# Nanobody recognition of an Aquimarina collagen-like protein

The target is a collagen-like protein from Aquimarina, possibly a single domain of it: MKKIFTLLCITTFMLTSCSNDDDTDFDTIGQSFEVDNVDFIGPEFAVNIPFPAGVEVFDADVVLVYRLEEVVNGNDVWEPLPTPLIILDSGGELTYRFNFTLNDVDILLDTPDIGLVGTNFTDNQVFRIVIVPSRFAQDSKIDFSDINAVQSALKLDF

The starting nanobody, numbered sequentially along its chain: QVQLVESGGGLVQAGGSLRLSCAVSGRTFGPSVMGWFRQAPGKEREFVATIRVRRDEPLYADSVKGRFTISRDTAKNMVFLQMNSLKIEDTALYYCAVGLVFLPSGLPDPEMYDYWGQGTQVTVSS

Computed backbone of the complex, before any changes:
Amino acid sequence: MKKIFTLLCITTFMLTSCSNDDDTDFDTIGQSFEVDNVDFIGPEFAVNIPFPAGVEVFDADVVLVYRLEEVVNGNDVWEPLPTPLIILDSGGELTYRFNFTLNDVDILLDTPDIGLVGTNFTDNQVFRIVIVPSRFAQDSKIDFSDINAVQSALKLDF
Amino acid sequence: QVQLVESGGGLVQAGGSLRLSCAVSGRTFGPSVMGWFRQAPGKEREFVATIRVRRDEPLYADSVKGRFTISRDTAKNMVFLQMNSLKIEDTALYYCAVGLVFLPSGLPDPEMYDYWGQGTQVTVSS
């Protein structure tokens, strides 16, 4: 049974007009996308998310992942991955973590006892993935734990 | 595993209205976006409207703004297209589509949508 979210998109990128600009790098514009309704299903409790068409990742780019923790008065509350250890009232423990390649992101739910993890942590999860060009990734003034700071610095409009 | 069924197409006079419906079903279901595309004879498939499922955030093609309204019912896994002030140029086969990824710049691109319905014909007569 195949449980991987697979997102394939073959589109032409918008052409950047950089001919009169000092910006000669491959990609100076940040990119982001969101995956909704993600379910963590056994035995792996992991999802593979290919980068969609229109999103290009270069060797020096950094990938950031944020989990929607809650919605408060219509405002999304995002926590960066990897999360700290989350301790549940059941006594369950979990962490969300990720890894990436140039082609995809894996998001993993790590727990010693899945039976103690409720469906509010395994079902209908929402992740936002942000691709940060290396120039911005090295900027110590950007708080990468704060998705709003990152989105503002990269001029992303969600 | 995911199935889309459109309904509501038909023949209508110019200036009239139609409402399209699309029911989305399947054991594993979790779209980020739902939308409508159309294809007239001899033309490429074109974007009509899309809506973000988690948020009620519609996007419209310029040719339909102010005349068409997209909406969704998340409890019933349905998306709708209310088409008002119909023109002869709106005649097309209308497709429902769902995408698993939300990428704002990619919403008009059919390649961003993973599942497609069979289409429902809308014919606008003079």
């Amino acid at each position: 049974m195949k449980k991987i979210f697979t997102l394939l998109c073959i589109t032409t990128f918008m052409l950047t007009s950089c001919s009169n600009d000092d910006d000669t790098d491959f990609d100076t514009i940040g990119q982001s996308f969101e995956v909704d309704n993600v379910d963590f299903i056994g035995p792996e409790f992991a999802v593979n998310i290919p980068f969609p068409a229109g999103v290009e990742v270069f060797d020096a780019d950094v990938v950031l992942v944020y989990r929607l923790e809650e919605v408060v008065n219509g405002n999304d509350v995002w926590e960066p991955l990897p999360t700290p250890l989350i301790i549940l009232d059941s006594g369950g423990e979990l962490t969300y973590r990720f890894n990436f390649t140039l082609n995809d992101v894996d998001i993993l739910l790590d727990t010693p006892d899945i039976g103690l993890v409720g469906t509010n942590f395994t079902d209908n999860q929402v992740f936002r993935i942000v691709i940060v060009p290396s120039r911005f990734a090295q900027d110590s003034k950007i708080d990468f734990s704060d998705i709003n700071a990152v989105q503002s610095a990269l001029k992303l409009d969600f | 595993q995911v199935q889309l069924v459109e309904s509501g197409g038909g023949l209508v006079q110019a200036g009239g209205s139609l409402r399209l419906s699309c029911a989305v079903s399947g054991r594993t279901f979790g779209p980020s976006v739902m939308g409508w595309f159309r294809q007239a004879p001899g033309k490429e498939r074109e974007f009509v409207a899309t809506i973000r499922v988690r948020r009620d955030e519609p996007l419209y093609a310029d040719s339909v703004k102010g005349r068409f309204t997209i909406s969704r019912d998340t409890a019933k896994n349905m998306v709708f297209l209310q088409m008002n002030s119909l023109k002869i140029e709106d005649t097309a086969l209308y497709y429902c589509a769902v995408g698993l990824v939300f990428l704002p710049s990619g919403l008009p691109d059919p390649e961003m949508y993973d599942y497609w319905g069979q289409g429902t014909q809308v014919t606008v007569s003079s």

All structures and binding effects described here are computed, and none has been measured.

## Step 1: E111D

E111D is predicted to be tolerated, with essentially no change in binding. Glu111, in the binder's CDR3, has no lasting contact with the target, and the shorter Asp only grazes target Ala53. Keeping the charge at such a peripheral position seems to cost and gain little. The starting design remains the current lead.

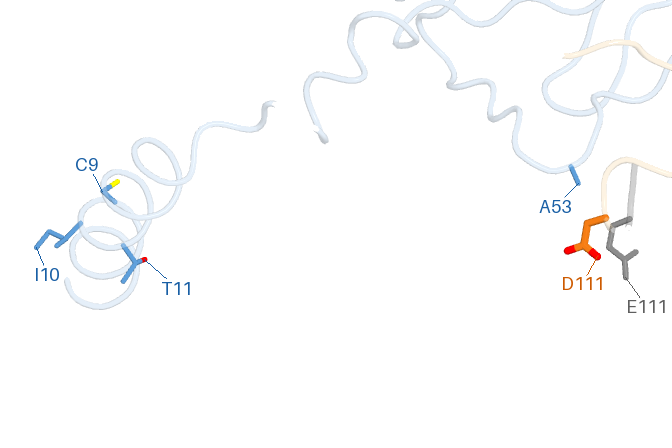
E111D with target Cys9, Ile10, Thr11 and Ala53, showing the old side chain in gray, the new one in orange and target residues in blue. Dashes in these pictures mark polar contacts in a single prediction; only those that persist from model to model count as bonds in the text.

## Step 2: F102Y/D109E

F102Y/D109E leaves the modelled interface about as good as before. In CDR3, Tyr102 does what Phe102 does: its backbone hydrogen-bonds to that of target Glu34, and it rests against Glu34 and Phe158. Binder residue 109 stays clear of the target as either Asp or Glu. The unchanged contacts fit the neutral result, and neither substitution is kept.

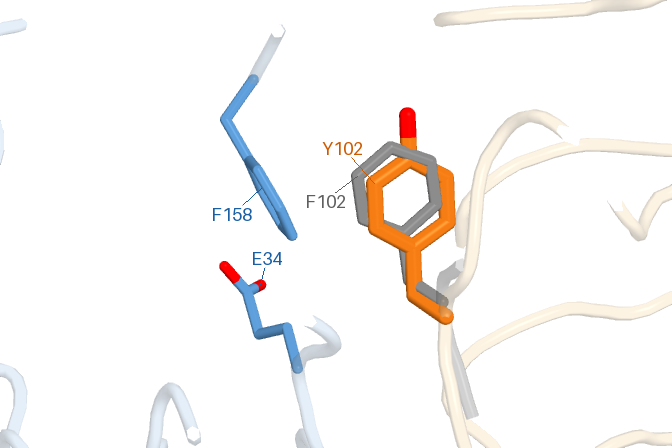
F102Y with target Glu34 and Phe158.

## Step 3: F29V/G99A

F29V/G99A is predicted to boost binding. Phe29 in CDR1 has no regular partner, whereas Val29 settles against target Val47, a natural match of small hydrophobic groups. Position 99 in CDR3 remains out of contact, although Ala could restrain the loop more than Gly does. Binder Arg55 gives up a hydrogen bond to the backbone of target Gly74. Either substitution could account for the gain, and both pass into the new lead.

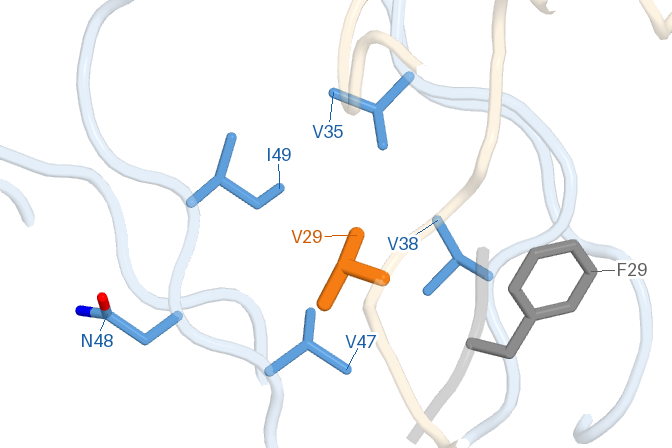
F29V with target Val35, Val47 and Ile49, the old binder superimposed on the new pose.

## Step 4: S32N/F102I

With S32N/F102I the modelled interface deteriorates severely, and the binder can no longer be placed reliably. In the current lead, Ser32 of CDR1 nestles against target Asp36 and hydrogen-bonds to its backbone. Asn may be too large for that spot, while the β-branched Ile may disturb binder residue 102 where it pairs with target Glu34. The two effects cannot be separated, and the pair is dropped.

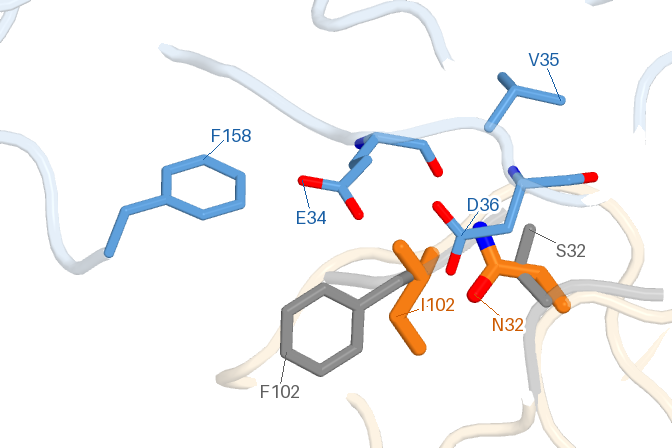
S32N/F102I overlaid on the earlier pose, with target Glu34, Asp36 and Phe158.

## Step 5: V101M/P104Q

V101M/P104Q ranks lower than the current lead. Val101 in CDR3 occupies a hydrophobic patch formed by target Phe33, Val35 and Pro52. The longer Met reaches Ile49 and Pro50 but leaves Val35. Gln104 trades the proline's contact with target Phe158 for one with Asp157, and binder Val29 parts from target Val47. Longer reach apparently does not repay the loss of compact packing, and neither change is retained.

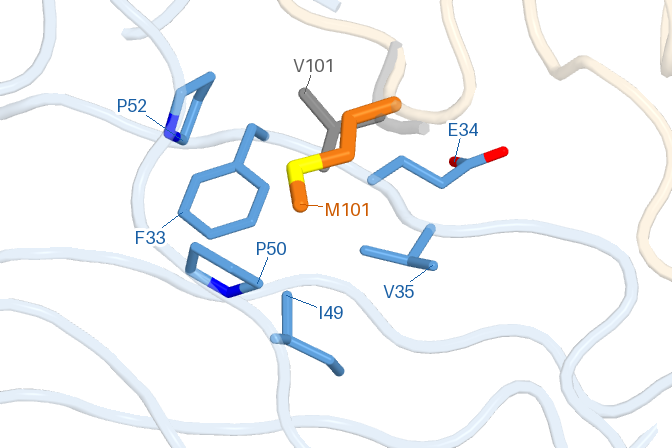
V101M with target Phe33, Val35, Ile49, Pro50 and Pro52.

## Step 6: R27N/R54K

R27N/R54K is predicted to diminish binding. Arg54 in CDR2 forms salt bridges with target Glu34, Asp36 and Asp76, and lies against Leu68 and Val126. Lys keeps the charge but loses the Asp36 bridge and the hydrophobic contacts, plausibly because its amine cannot span the site as a broad guanidinium does. In CDR1, Asn27 also forfeits the arginine's faint contact with target Asp39 and Ile41, which may contribute. Both arginines stay.

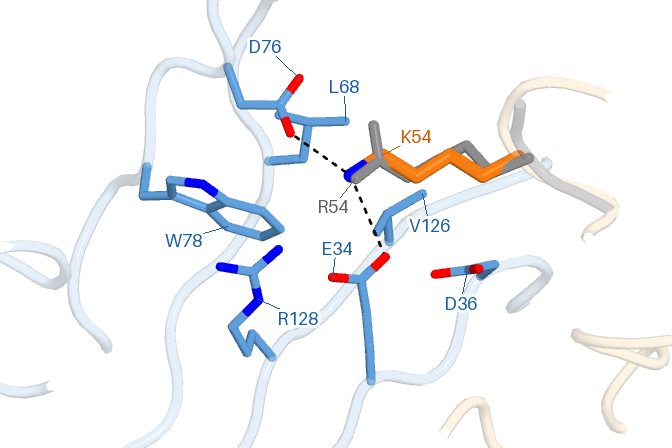
R54K with target Glu34, Asp36, Leu68, Asp76, Val126 and Arg128.

## Step 7: S32R/R54W

S32R/R54W is predicted to be highly damaging and yields no dependable binding geometry. Trp54 removes the binder's positive charge from the target's acidic cluster, and Arg32 puts a long side chain where Ser fits closely against target Asp36. Either could be disruptive, so the current lead stands.

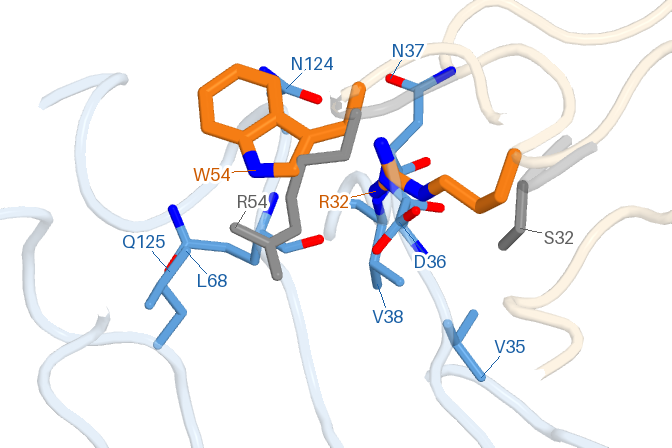
S32R/R54W overlaid on the earlier pose, with target Val35, Asp36, Asn37 and Leu68.

## Step 8: R55L/P104I

R55L/P104I ranks far lower. Leu55 in CDR2 cannot reproduce the arginine's salt bridge to target Asp76 and finds no other partner. Ile104 touches target Asp157 and Phe158, but binder Phe102 loses its own hold on Phe158. The missing charge pair and a CDR3 loop freed from the proline's constraint are both credible causes. The variant is discarded.

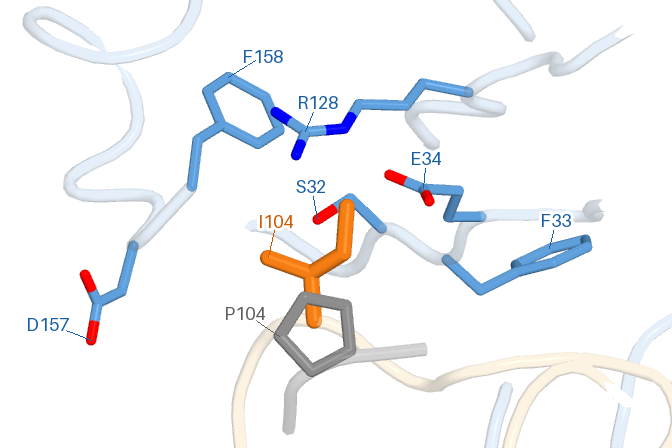
P104I with target Phe33, Asp157 and Phe158, the old binder superimposed on the new pose.

## Step 9: R52Y/V101T

R52Y/V101T is predicted to diminish binding sharply. Arg52 in CDR2 makes a salt bridge to target Glu34, though it also lies near the like-charged Arg128; Tyr offers Glu34 a neutral hydrogen bond instead. Thr101 resembles Val in shape but brings a hydroxyl into the hydrophobic patch, keeping target Phe33 and Pro52 while losing Val35. Binder Val29 also leaves target Val47. The blame cannot be divided, and neither substitution goes forward.

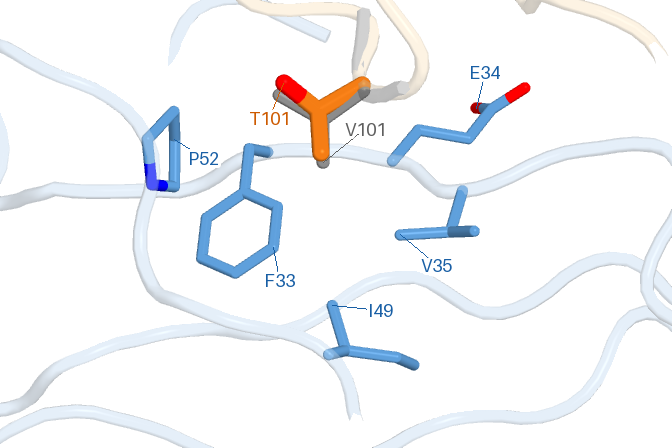
V101T with target Phe33, Val35, Ile49 and Pro52.

## Step 10: F102N

Under F102N the modelled interface deteriorates. Asn102 preserves the backbone hydrogen bond to target Glu34 but loses the ring's contact with Phe158. Binder Arg52 shifts from Glu34 and Arg128 to the backbone of target Phe158, Arg55 approaches target Arg128, and Leu103 meets target Val55. The lost packing and salt bridge probably outweigh the new contacts, and Phe102 is kept.

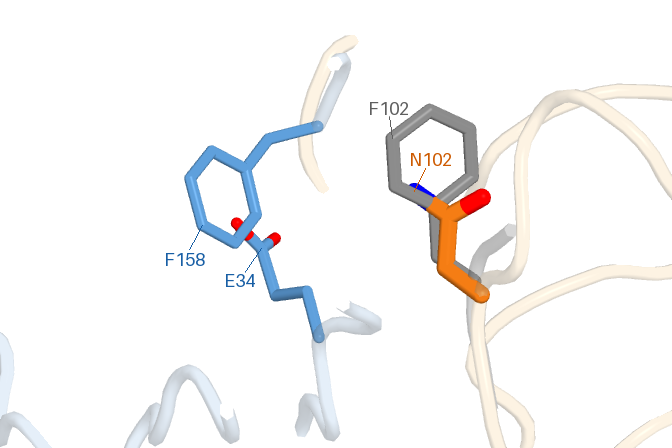
F102N with target Glu34 and Phe158.

## Step 11: R54Y

R54Y is predicted to be severely damaging, leaving the binder without a well-defined position on the target. Tyr can pack and donate a hydrogen bond, but it cannot balance the charges of target Glu34, Asp36 and Asp76. As a lone substitution, it gives direct evidence that the current lead depends on Arg54, which stays.

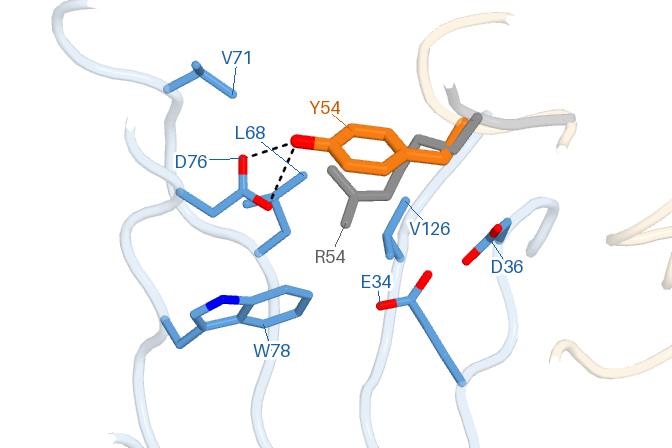
R54Y with target Glu34, Asp36, Leu68, Asp76 and Val126.

## Step 12: G30S/V101A

G30S/V101A ranks well below the current lead. Gly30 in CDR1 makes backbone hydrogen bonds with target Asp36 and Asn37, whereas Ser merely leans on Asn37, perhaps because it cannot adopt the same conformation. Ala101 reaches only Pro52 in the target's hydrophobic patch. Binder Val29 and Arg54 also lose target Val47 and Leu68, respectively. Both substitutions remove contacts, and both are rejected.

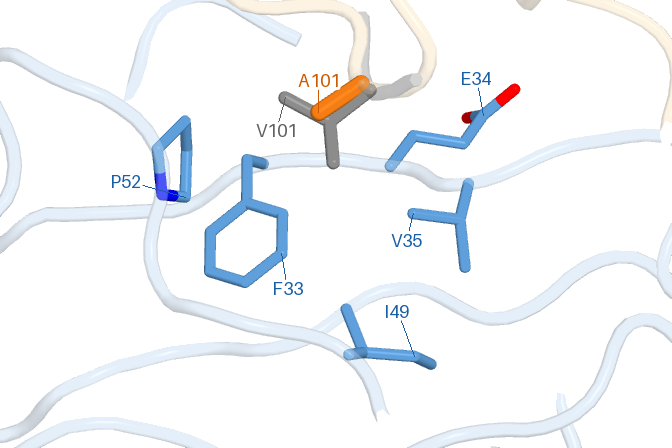
V101A with target Phe33, Val35, Ile49 and Pro52.

## Step 13: L100V

L100V is predicted to be advantageous. The contacts do not explain why: Leu and Val at this CDR3 position both just brush target Val35, while binder Gly30 loses its hydrogen bond to target Asn37 and Arg54 its contact with target Leu68. An effect on loop shape is conceivable. Val100 joins Val29 and Ala99 in the current lead.

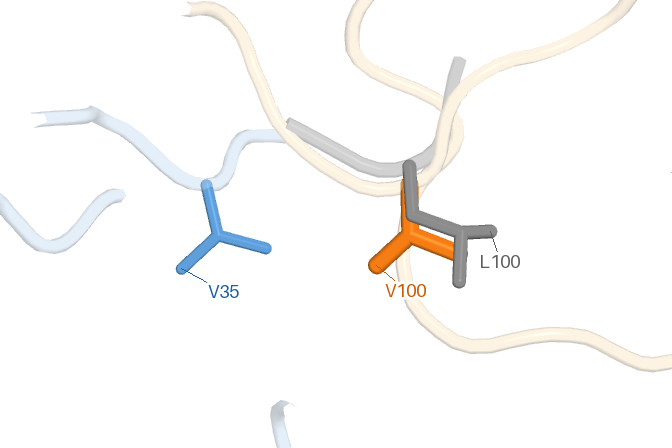
L100V with target Val35.

## Step 14: R52N/V100N

R52N/V100N ranks far lower, and no credible complex emerges. Asn52 lacks the charge that pairs binder Arg52 with target Glu34, and Asn100 places a polar amide beside the hydrophobic target Val35. The result does not establish that either original residue is essential by itself. The current lead is unchanged.

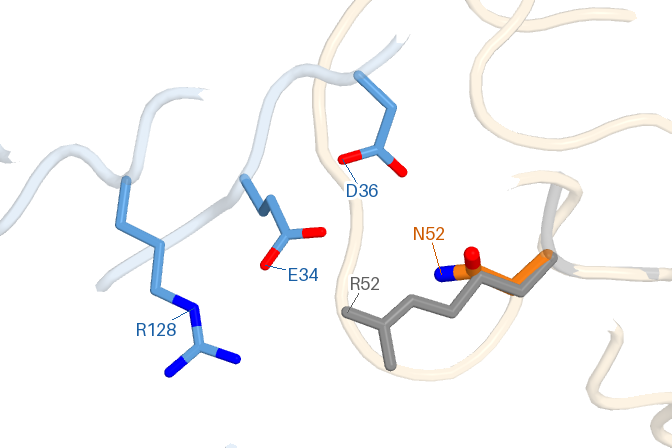
R52N overlaid on the earlier pose, with target Glu34, Asp36 and Arg128.

## Step 15: S32H/R55L

S32H/R55L is predicted to diminish binding drastically, and the binder's placement becomes uncertain. His32 brings a ring to the close contact with target Asp36, and Leu55 removes the charge that pairs with target Asp76. Each echoes an earlier loss involving that position, although always alongside another substitution. Neither is adopted.

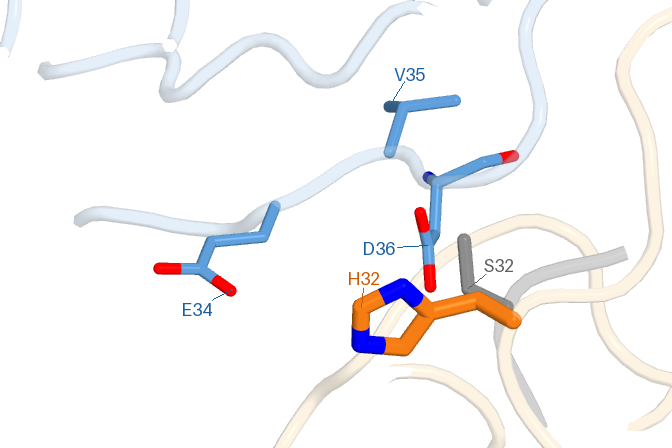
S32H with target Glu34, Val35 and Asp36.

## Step 16: F102N

F102N, now made in the Val100 background, is predicted to be highly damaging. Phe102 in the current lead lies along target Glu34 and pairs with its backbone; with Asn, no trustworthy arrangement is found. The loss is larger than in step 10, suggesting that neighbouring binder residues influence how much the ring matters. Phe102 remains.

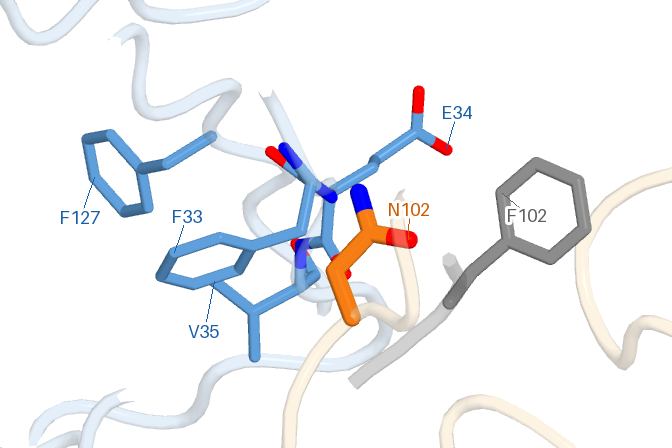
F102N overlaid on the earlier pose, with target Phe33, Glu34, Val35 and Phe127.

## Step 17: R54I/F102R

With R54I/F102R the modelled interface deteriorates greatly. Ile54 still touches target Asp36 and Val126 but forms none of the arginine's salt bridges. Arg102 keeps the backbone pairing, bridges to target Glu34 and hydrogen-bonds to the Phe158 backbone, at the price of lying near Arg128. Binder Leu103 and Pro104 gain target Pro52 and Asp157, while Val29 loses Val47. A charge at 102 apparently cannot replace the one at 54, and the variant is set aside.

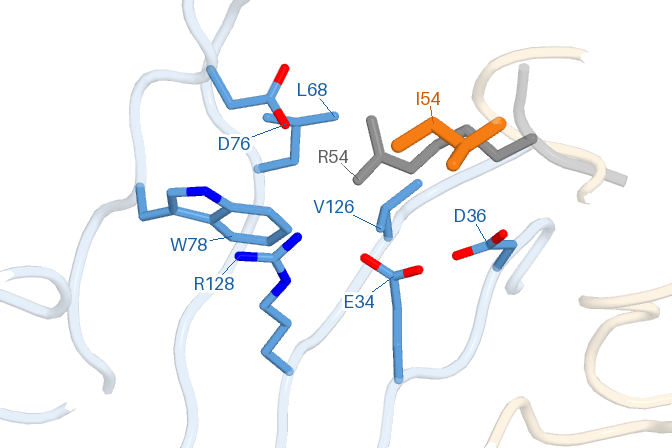
R54I with target Glu34, Asp36, Leu68, Asp76 and Val126.

## Step 18: R52S/F102N

R52S/F102N is predicted to boost binding, and it becomes the current lead. Ser52 withdraws from the target, giving up both the Glu34 salt bridge and the unfavorable proximity to Arg128. Asn102 retains the backbone bond to target Glu34 and now rests against Phe158. Binder Arg54 regains target Leu68 but loses its Asp36 bridge, Leu103 gains target Pro52, and Arg55 moves near target Arg128.

Because F102N alone ranks far lower in this same background, its effect depends on position 52. A small Ser may relieve crowding and repulsion around target Glu34 and Arg128. R52S is untested alone, so Asn102 could be either helpful or merely tolerated.

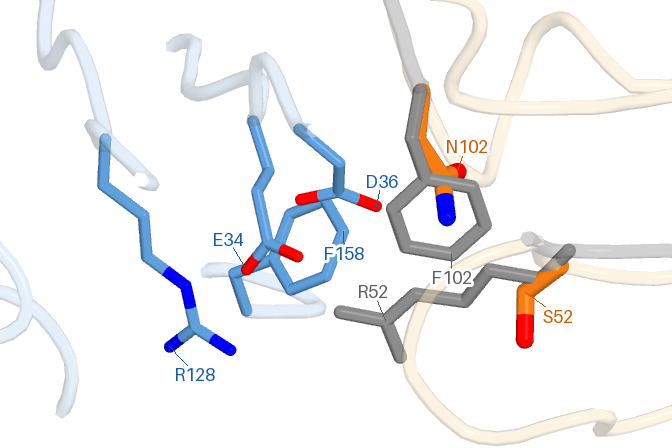
R52S/F102N with target Glu34, Asp36, Arg128 and Phe158.

## What the target asks of a binder

The best design overall carries F29V/R52S/G99A/L100V/F102N. It ranks far higher than the starting nanobody, and its interface is modelled with confidence.

Its sequence is: QVQLVESGGGLVQAGGSLRLSCAVSGRTVGPSVMGWFRQAPGKEREFVATISVRRDEPLYADSVKGRFTISRDTAKNMVFLQMNSLKIEDTALYYCAVAVVNLPSGLPDPEMYDYWGQGTQVTVSS

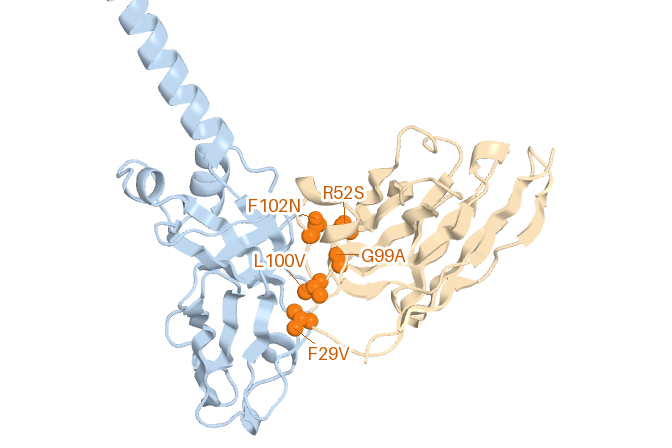
The final complex, with the target in pale blue, the binder in pale orange and side chains that differ from the start as orange spheres.

The predictions most clearly favor Arg at binder position 54, where it bridges target Glu34 and Asp76 and lies against Asp36, Leu68 and Val126. Every variant replacing it ranks lower, even the one with Lys. Binder Arg55 and Arg27 add salt bridges to target Asp76 and Asp39. Positive charge is not favored everywhere, however: near target Arg128, Ser52 paired with Asn102 outranks Arg52 with Phe102.

In CDR3, the models favor compact hydrophobic residues: Val101 on target Phe33, Val35 and Pro52, Leu103 on Phe33, Pro52 and Val55, and Pro104 on Asp157 and Phe158. Val is also preferred to Leu at 100, and Ala99 accompanies it. Residue 102 pairs with the backbone of target Glu34 and appears to need an aromatic side chain while Arg52 is present. In CDR1, Val29 meets target Val47, and the small Gly30 and Ser32 let the loop lie close to Asp36 and Asn37.

The predictions argue against replacing Arg54 or introducing Asn102 alongside Arg52. On the weaker evidence of paired substitutions, they also disfavor enlarging Gly30 or Ser32, neutralizing Arg55, replacing Pro104, and making Val101 longer, smaller or polar.